An antibody Fv against a Corallincola universal stress protein

The surface this antibody covers on the universal stress protein from Corallincola is made of two helical stretches and their neighboring loops. One stretch offers mostly small and hydrophobic side chains, while the other mixes a phenylalanine with polar and acidic ones. All structures and outcomes here come from a structural model, so they are plausible predictions that no experiment has checked.

Target sequence: MGELSVIYKHILVAIDLGVDSAKVALRGAALARAYGAKLSFVMVEPGIGDSSLEEIELGLDLSARIQPKRQQMMAEFISDNVDYPVTGQWLMSGEMNRQVNKVITATEADLLVAGKHMDHRWFTQHTGQSLAGHVISDLLLVTLETS

Starting heavy and light variable domains: VH: EVQLVQSGAEVKKPGASVKVSCKASGYTFTLYIMYWVRQAPGQGLEWIGEIRTFDDETNFNEKFKSRATLTVDTSTSTAYLELSSLRSEDTAVYYCARGKGYSYWGQGTLVTVSS VL: DIQMTQSPSSLSASVGDRVTITCKASQNIKQFLAWFQQKPGKAPKGLIRSTSTLLSGVPSRFSGSGSGTDFTLTISSLQPEDFATYYCQQHNSRPLTFGQGTKVEIK

In silico complex, binder last:
Amino acid sequence: MGELSVIYKHILVAIDLGVDSAKVALRGAALARAYGAKLSFVMVEPGIGDSSLEEIELGLDLSARIQPKRQQMMAEFISDNVDYPVTGQWLMSGEMNRQVNKVITATEADLLVAGKHMDHRWFTQHTGQSLAGHVISDLLLVTLETS
Amino acid sequence: EVQLVQSGAEVKKPGASVKVSCKASGYTFTLYIMYWVRQAPGQGLEWIGEIRTFDDETNFNEKFKSRATLTVDTSTSTAYLELSSLRSEDTAVYYCARGKGYSYWGQGTLVTVSS
Amino acid sequence: DIQMTQSPSSLSASVGDRVTITCKASQNIKQFLAWFQQKPGKAPKGLIRSTSTLLSGVPSRFSGSGSGTDFTLTISSLQPEDFATYYCQQHNSRPLTFGQGTKVEIK
């Protein structure tokens, strides 16, 4: 209880509501329980952060309606898959590494848990930079077995 | 848009079994738990059980545990409730619902058990 | 098992009235309380989850409050389409349990 629970105090789980997100969430919750840590979630929507002002303005009404729906989807997902107390959930937009690091700083999280496929997809699609090279906390990448 | 479409009404005799289907569309089936709830005529709602769709883990109300089976077919995004050893008090509308907050419900399946 | 007790069991109200329905849990359920509306012959419809979070498409006249064991659904100005039965449900722990319902009728 003592030294192990002091090692990790706040675990942050990154999700994208992809097919593997349930397993990643369960792994993060299991680790939080084992360490007696706080547990929080972050989801980053990549398209909005790189969009032009014209594209954002075209979607302003749609973005308002979509964002509340995305927040609801995230919260329902967490409620279904996580039986451990959740300290916070963060819906961010923009570049993955930058936004995840903002949340790490804001929550003082000392471990980030993410799926290996999510890390690879962000690397290839957005900045050419993986989480592993830029995240400001310890990182655990959940490998996904074929099921 | 999220839709849950259930199979049609059933009339059964005591001792028989019934299998109700719930076909989901408009979302990634494996992200959410499917819940089963019933409502007897003129009565409130009763939780039967739930199934975690990505690995088939189930949890049941103890009242139903010996008689209820929950399954999913991820290739068709369909959940199934089977209830065996039917009794007259099992006459009810059976609902599937998605998510622990029950944000989306199927239209219901009336199961009538009579001799 | 966590028992959910709703009150009142029924009420009569006029269009425009402020309606308050309460739901009491037998144990602390934190904020994990949902509210549903059901009209005769129809499936239930979700209104609120996690005590106060309005679901998409639900009118802003619906609101929820409370914590721990005591929760409230409020309809600030009752409309003709709001005559229905309302249920609370805890989603803190298994088995998931519902209140017995509150029927809201036109006066």

Numbering is sequential along each chain, with no antibody scheme applied. At the start, heavy L31, R52 and F54 rest against a patch formed by the target's L17, A22, L26 and F77. The third heavy loop faces the target's E76, S79, D80 and D83. Each trial is compared with the template, the best design up to that point.

The first trial, heavy K100I, is predicted to improve binding greatly. The lysine makes a salt bridge with the target's D83 and hydrogen bonds to the backbone of S79. Isoleucine gives these up, packs against D80 and D83, and forms a backbone-to-backbone hydrogen bond with D80. The whole pose also shifts. Heavy Y32 lets go of the target's M73 and E76, and heavy I33 loses its hydrogen bond to D80, but heavy Y32, R98 and S103 all gain contacts with D80. A compact, branched side chain seems to permit a better seating around this aspartate, worth more than the lost salt bridge. This design becomes the template.

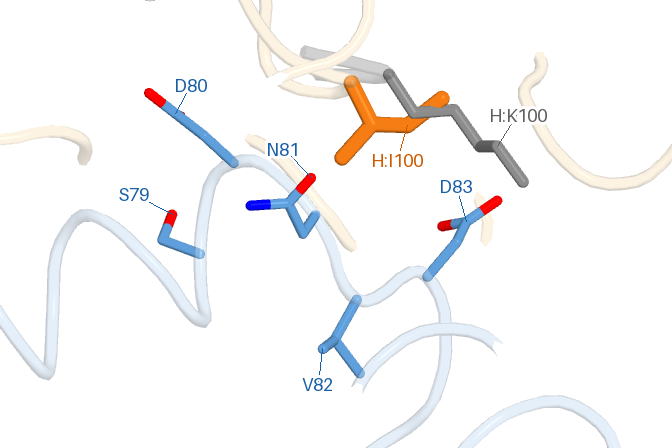
Heavy K100I near target S79 through D83, with the old binder laid onto the new pose, the old side chain in gray, the new one in orange and target residues in blue. In every panel, a dashed line is a polar contact in that particular model; the description keeps to bonds found in a majority of the models.

Heavy Y32F is predicted to leave binding about the same. Both rings pack against the target's F77 and D80, which suggests that the hydroxyl adds little in this pose. The template keeps its tyrosine.

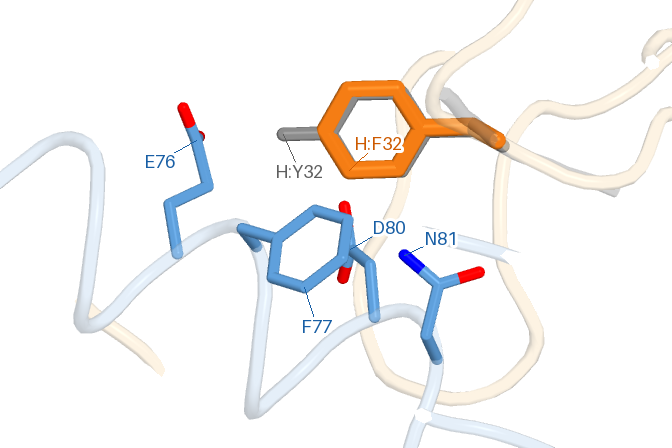
Heavy Y32F with target E76, F77, D80 and N81.

Heavy L31M + heavy F54V + heavy S103Y + light S50Y is strongly disfavored by the calculation. Heavy M31 preserves the leucine's contacts, and light Y50 gains packing on the target's D83, Y84 and P85 along with hydrogen bonds to the nearby backbone. However, heavy V54 touches only L144, where phenylalanine covers A22, K23 and L26, and heavy Y103 loses the serine's hydrogen bond to D80. Heavy R52 also leaves L26. These losses may outweigh the gains, though no one substitution can be blamed.

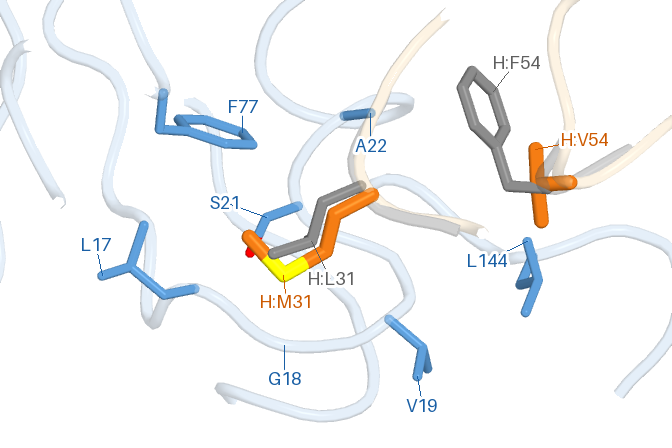
Heavy L31M and F54V with target L17, G18, V19, S21, A22, F77 and L144.

Heavy Y32I + light K30N + light F32D + light R49P is expected to reduce affinity sharply, and the model cannot place the antibody reliably. In the template, heavy Y32 lies on the target's F77 and D80, light F32 on R33, D83, Y84 and P85, and light R49 hydrogen bonds to S79. Removing both rings, adding a carboxylate near D83 and putting proline in the framework could each do harm. They also obscure any benefit of removing light K30's positive charge from beside the target's R33.

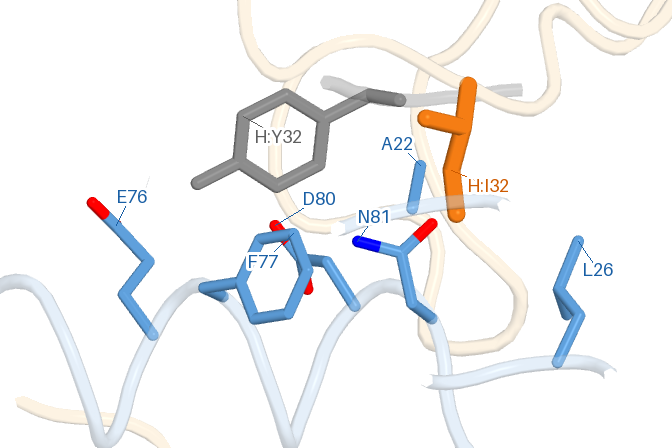
Heavy Y32I, with the variant laid onto the template's pose, near target A22, L26, E76, F77, D80 and N81.

Heavy Y104D is predicted to destabilize the complex severely. The tyrosine packs against the target's E76 and hydrogen bonds to it, whereas the variant has no dependable pose. Aspartate is much shorter and brings negative charge toward an acidic surface, so lost contact and repulsion are both plausible causes.

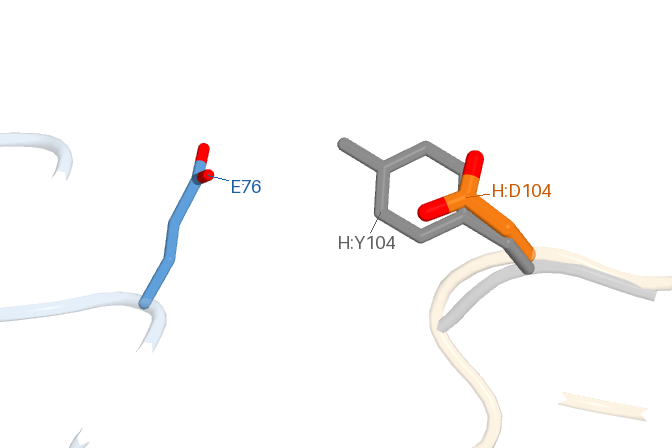
Heavy Y104D with target E76.

On its own, heavy S103Y is predicted to impair binding. Serine hydrogen bonds to the target's D80, while tyrosine merely grazes E76. A salt bridge that appears between light R94 and the target's D83 does not make up the difference. A small hydroxyl side chain apparently reaches D80 in a way the long ring cannot, and this may explain part of the third trial's loss.

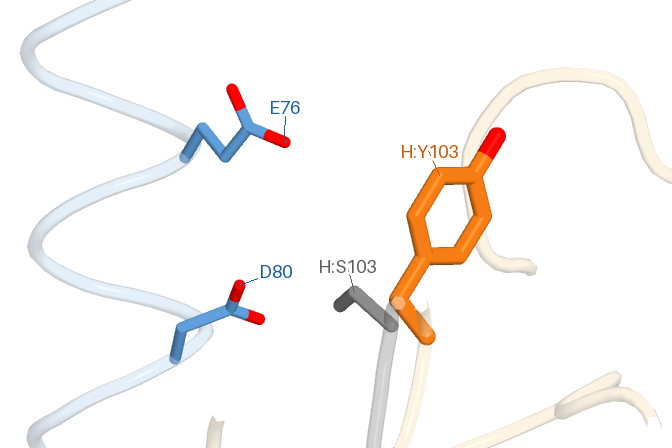
Heavy S103Y with target E76 and D80.

With light L55D, the expected affinity is essentially unchanged. Leucine only brushes the target's S79, and aspartate makes no lasting contact. The position seems too peripheral for even a new charge to matter, and the template stays as it is.

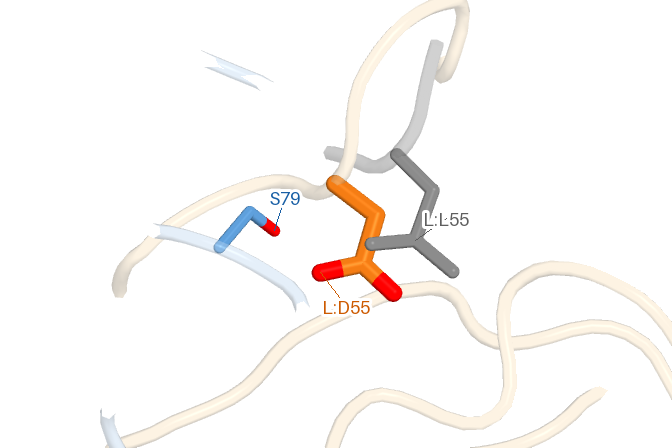
Light L55D with target S79.

Heavy D55T is expected to reduce affinity greatly. The aspartate makes only marginal contact with the target's K23, and threonine has no consistent partner. A longer-range attraction to the lysine or a role in shaping the loop is possible, but the contacts do not explain so large a loss.

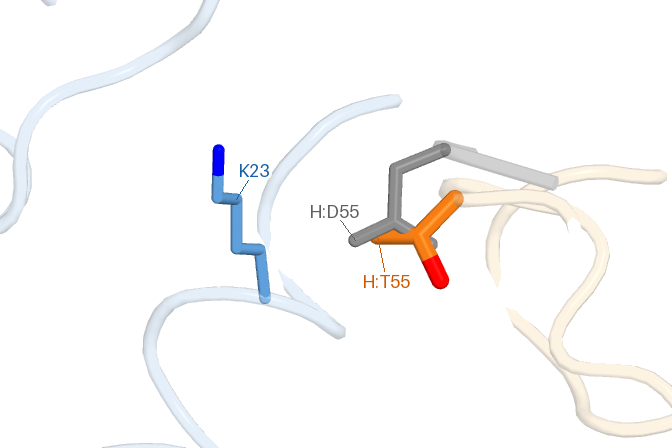
Heavy D55T with target K23.

The calculation strongly disfavors heavy R98N. Arginine forms salt bridges with the target's E76 and D80, and with asparagine no convincing pose emerges. The shorter, neutral amide probably lacks both the reach and the charge to join these carboxylates.

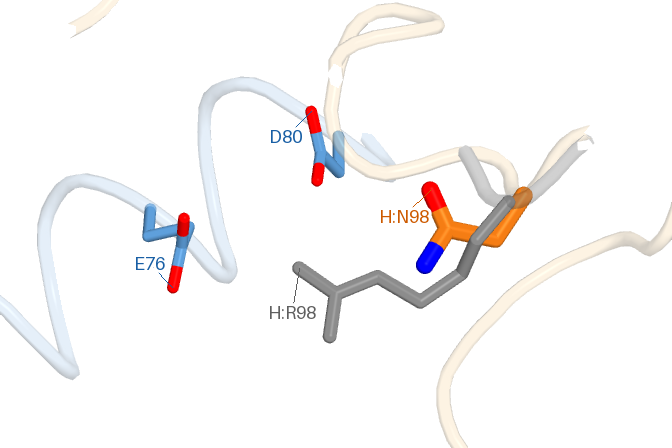
Heavy R98N, with the variant laid onto the template's pose, near target E76 and D80.

Heavy L31S + heavy I100A + heavy S103G + light Q31L is predicted to impair binding severely, leaving the pose uncertain. The heavy substitutions trim side chains that pack on the target's L17 and F77, pack on D80 and D83, and hydrogen bond to D80, respectively. The light one replaces a glutamine resting on P85. Weakening several parts of the interface together is a likely cause, but the individual costs cannot be separated.

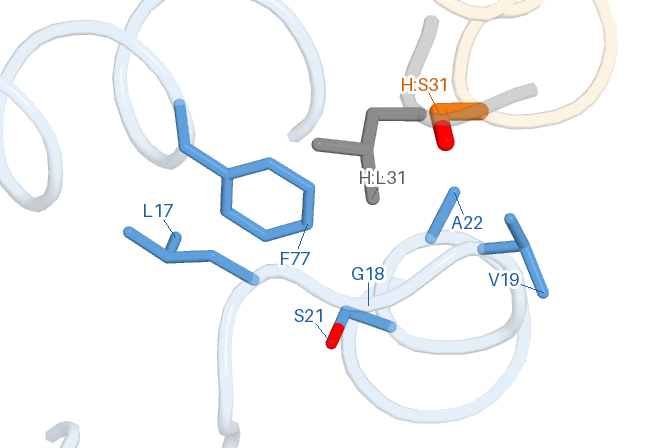
Heavy L31S with target L17, G18, V19, S21, A22 and F77.

Heavy I33L + heavy G101S + light K30Y + light N92F is predicted to stabilize the complex. Where glycine hardly meets the target's D80, heavy S101 hydrogen bonds to it and to the backbone of S79. Light Y30 has no stable contact, but the lysine's unfavorable charge beside the target's R33 is gone. Heavy L33 sits more loosely on L26 than isoleucine does, light F92 only skims R33 and D83, and light R49 loses its hydrogen bond to the S79 backbone. The new serine and the relieved repulsion are the likeliest contributors, although neither is tested alone. All four substitutions enter the template.

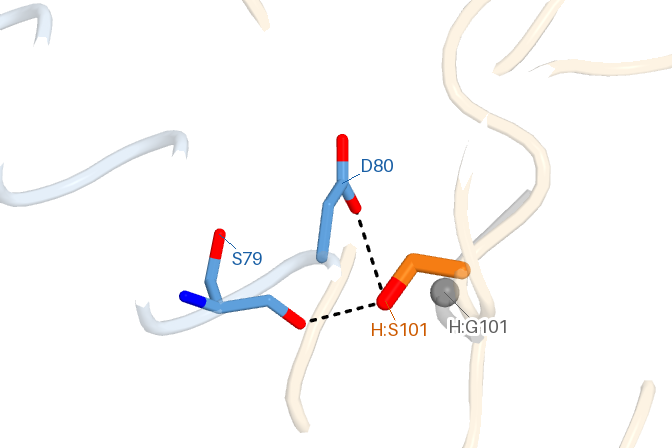
Heavy G101S with target S79 and D80.

Heavy L31I + heavy R98F + heavy G99L + heavy S101V is expected to reduce affinity drastically, and the model settles on no reliable pose. The set removes the arginine's salt bridges to the target's E76 and D80 and the serine's hydrogen bonds to S79 and D80. It also adds bulk beside D80 and reshapes the side chain lying on L17 and F77. Leaving carboxylates among hydrophobic groups without polar partners is probably costly, in keeping with heavy R98N.

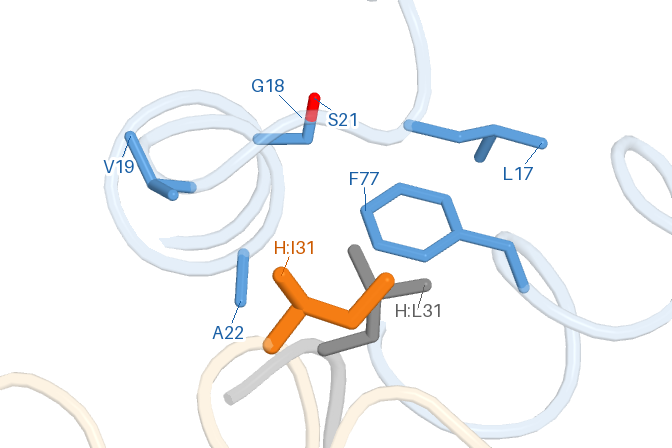
Heavy L31I, with the variant laid onto the template's pose, near target L17, G18, V19, S21, A22 and F77.

Heavy R52Y is predicted to destabilize the complex substantially. Arginine and tyrosine both pack against the target's L26, so the contacts offer no explanation. The arginine's flexibility or charge may matter in a way they do not capture.

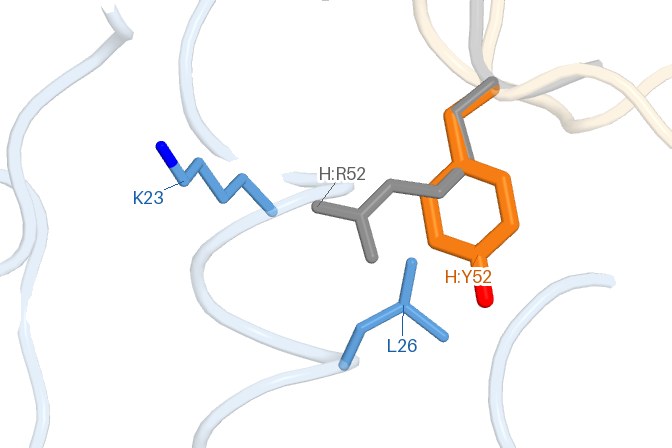
Heavy R52Y with target K23 and L26.

Heavy T30I + heavy L33I + heavy D55E + light F92L is disfavored by the calculation. Locally, the heavy substitutions look useful: I30 packs on the target's V19, I33 regains L26, and E55 forms a salt bridge with K23. But light L92 loses touch with the target, heavy S101 loses its hydrogen bond to D80, light R49 loses its bond to S79, and light F32 trades P85 for R33. Gains at the edge may come at the expense of the central polar contacts, though the responsible substitution is unclear.

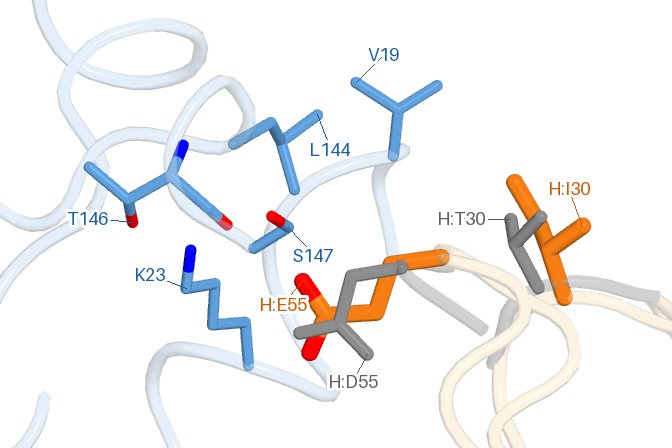
Heavy D55E and T30I with target V19, K23, L144, T146 and S147.

Heavy R98H is predicted to impair binding greatly. As with asparagine, the arginine's salt bridges to the target's E76 and D80 give way to an uncertain pose. Histidine is shorter and mostly uncharged at neutral pH, which supports the inference that this site needs a long, positive side chain.

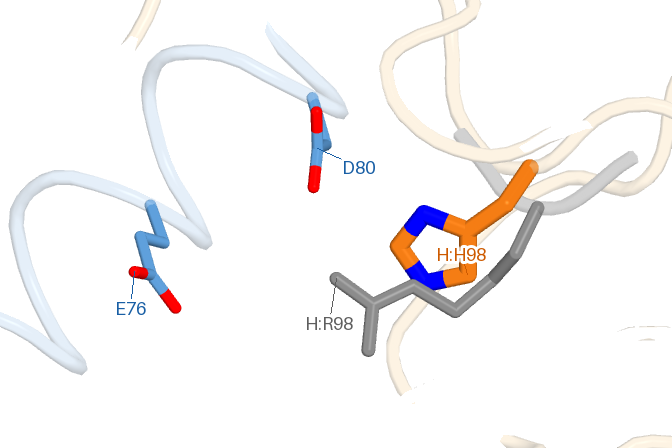
Heavy R98H with target E76 and D80.

Heavy L31A is expected to reduce affinity by a wide margin. Alanine keeps the backbone hydrogen bond to the target's N81 but loses the packing on L17 and F77, and heavy S101 no longer bonds to D80. New contacts from heavy T30 to the V19 backbone and from heavy Y104 to E76 do not compensate. The leucine's hydrophobic bulk appears to help hold the interface in place.

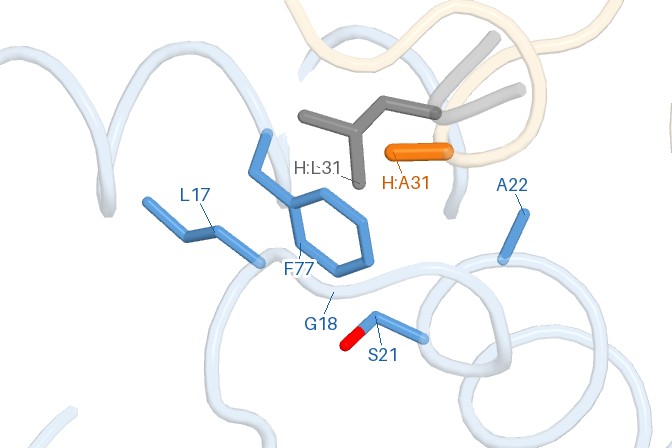
Heavy L31A with target L17, G18, S21, A22 and F77.

The best design overall comes from the eleventh trial and carries heavy I33L + heavy K100I + heavy G101S + light K30Y + light N92F. It has a confidently modelled interface and is predicted to bind far better than the starting antibody.

Final heavy and light variable domains: VH: EVQLVQSGAEVKKPGASVKVSCKASGYTFTLYLMYWVRQAPGQGLEWIGEIRTFDDETNFNEKFKSRATLTVDTSTSTAYLELSSLRSEDTAVYYCARGISYSYWGQGTLVTVSS VL: DIQMTQSPSSLSASVGDRVTITCKASQNIYQFLAWFQQKPGKAPKGLIRSTSTLLSGVPSRFSGSGSGTDFTLTISSLQPEDFATYYCQQHFSRPLTFGQGTKVEIK

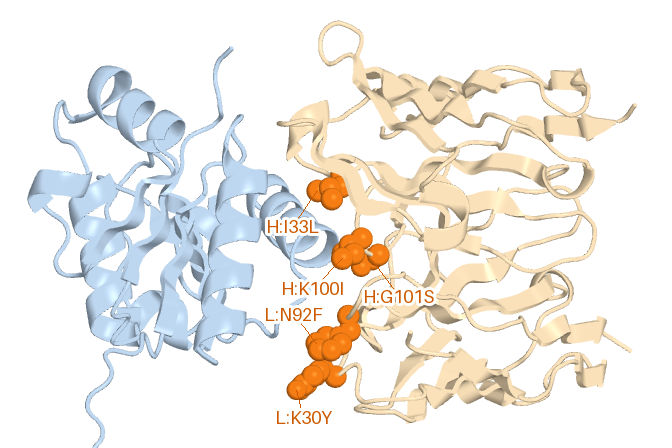
The whole final complex, with the target in pale blue, the binder in pale orange and the side chains that differ from the start as orange spheres.

The predictions favor a binder organized around the target's E76 and D80. Arginine at heavy 98 bridges both, tyrosine at heavy 104 holds E76, and small hydroxyl side chains at heavy 101 and 103 bond to D80, with the evidence for 101 coming only from combined substitutions. At heavy 100, isoleucine is preferred to lysine despite the acidic surroundings. The neighboring hydrophobic patch calls for leucine-sized bulk at heavy 31 against the target's L17 and F77, and either tyrosine or phenylalanine serves at heavy 32. Heavy F54 on the target's L26 and light F32 on D83 through P85 also look worth keeping, though neither is changed alone. So do heavy R52 and D55, for reasons the contacts leave open.

The calculations argue against a short or neutral residue at heavy 98, aspartate at heavy 104, a bulky ring at heavy 103 and trimming heavy 31 to alanine. More tentatively, they discourage positive charge beside the target's R33, and any new contact at the edge that costs a hydrogen bond to D80.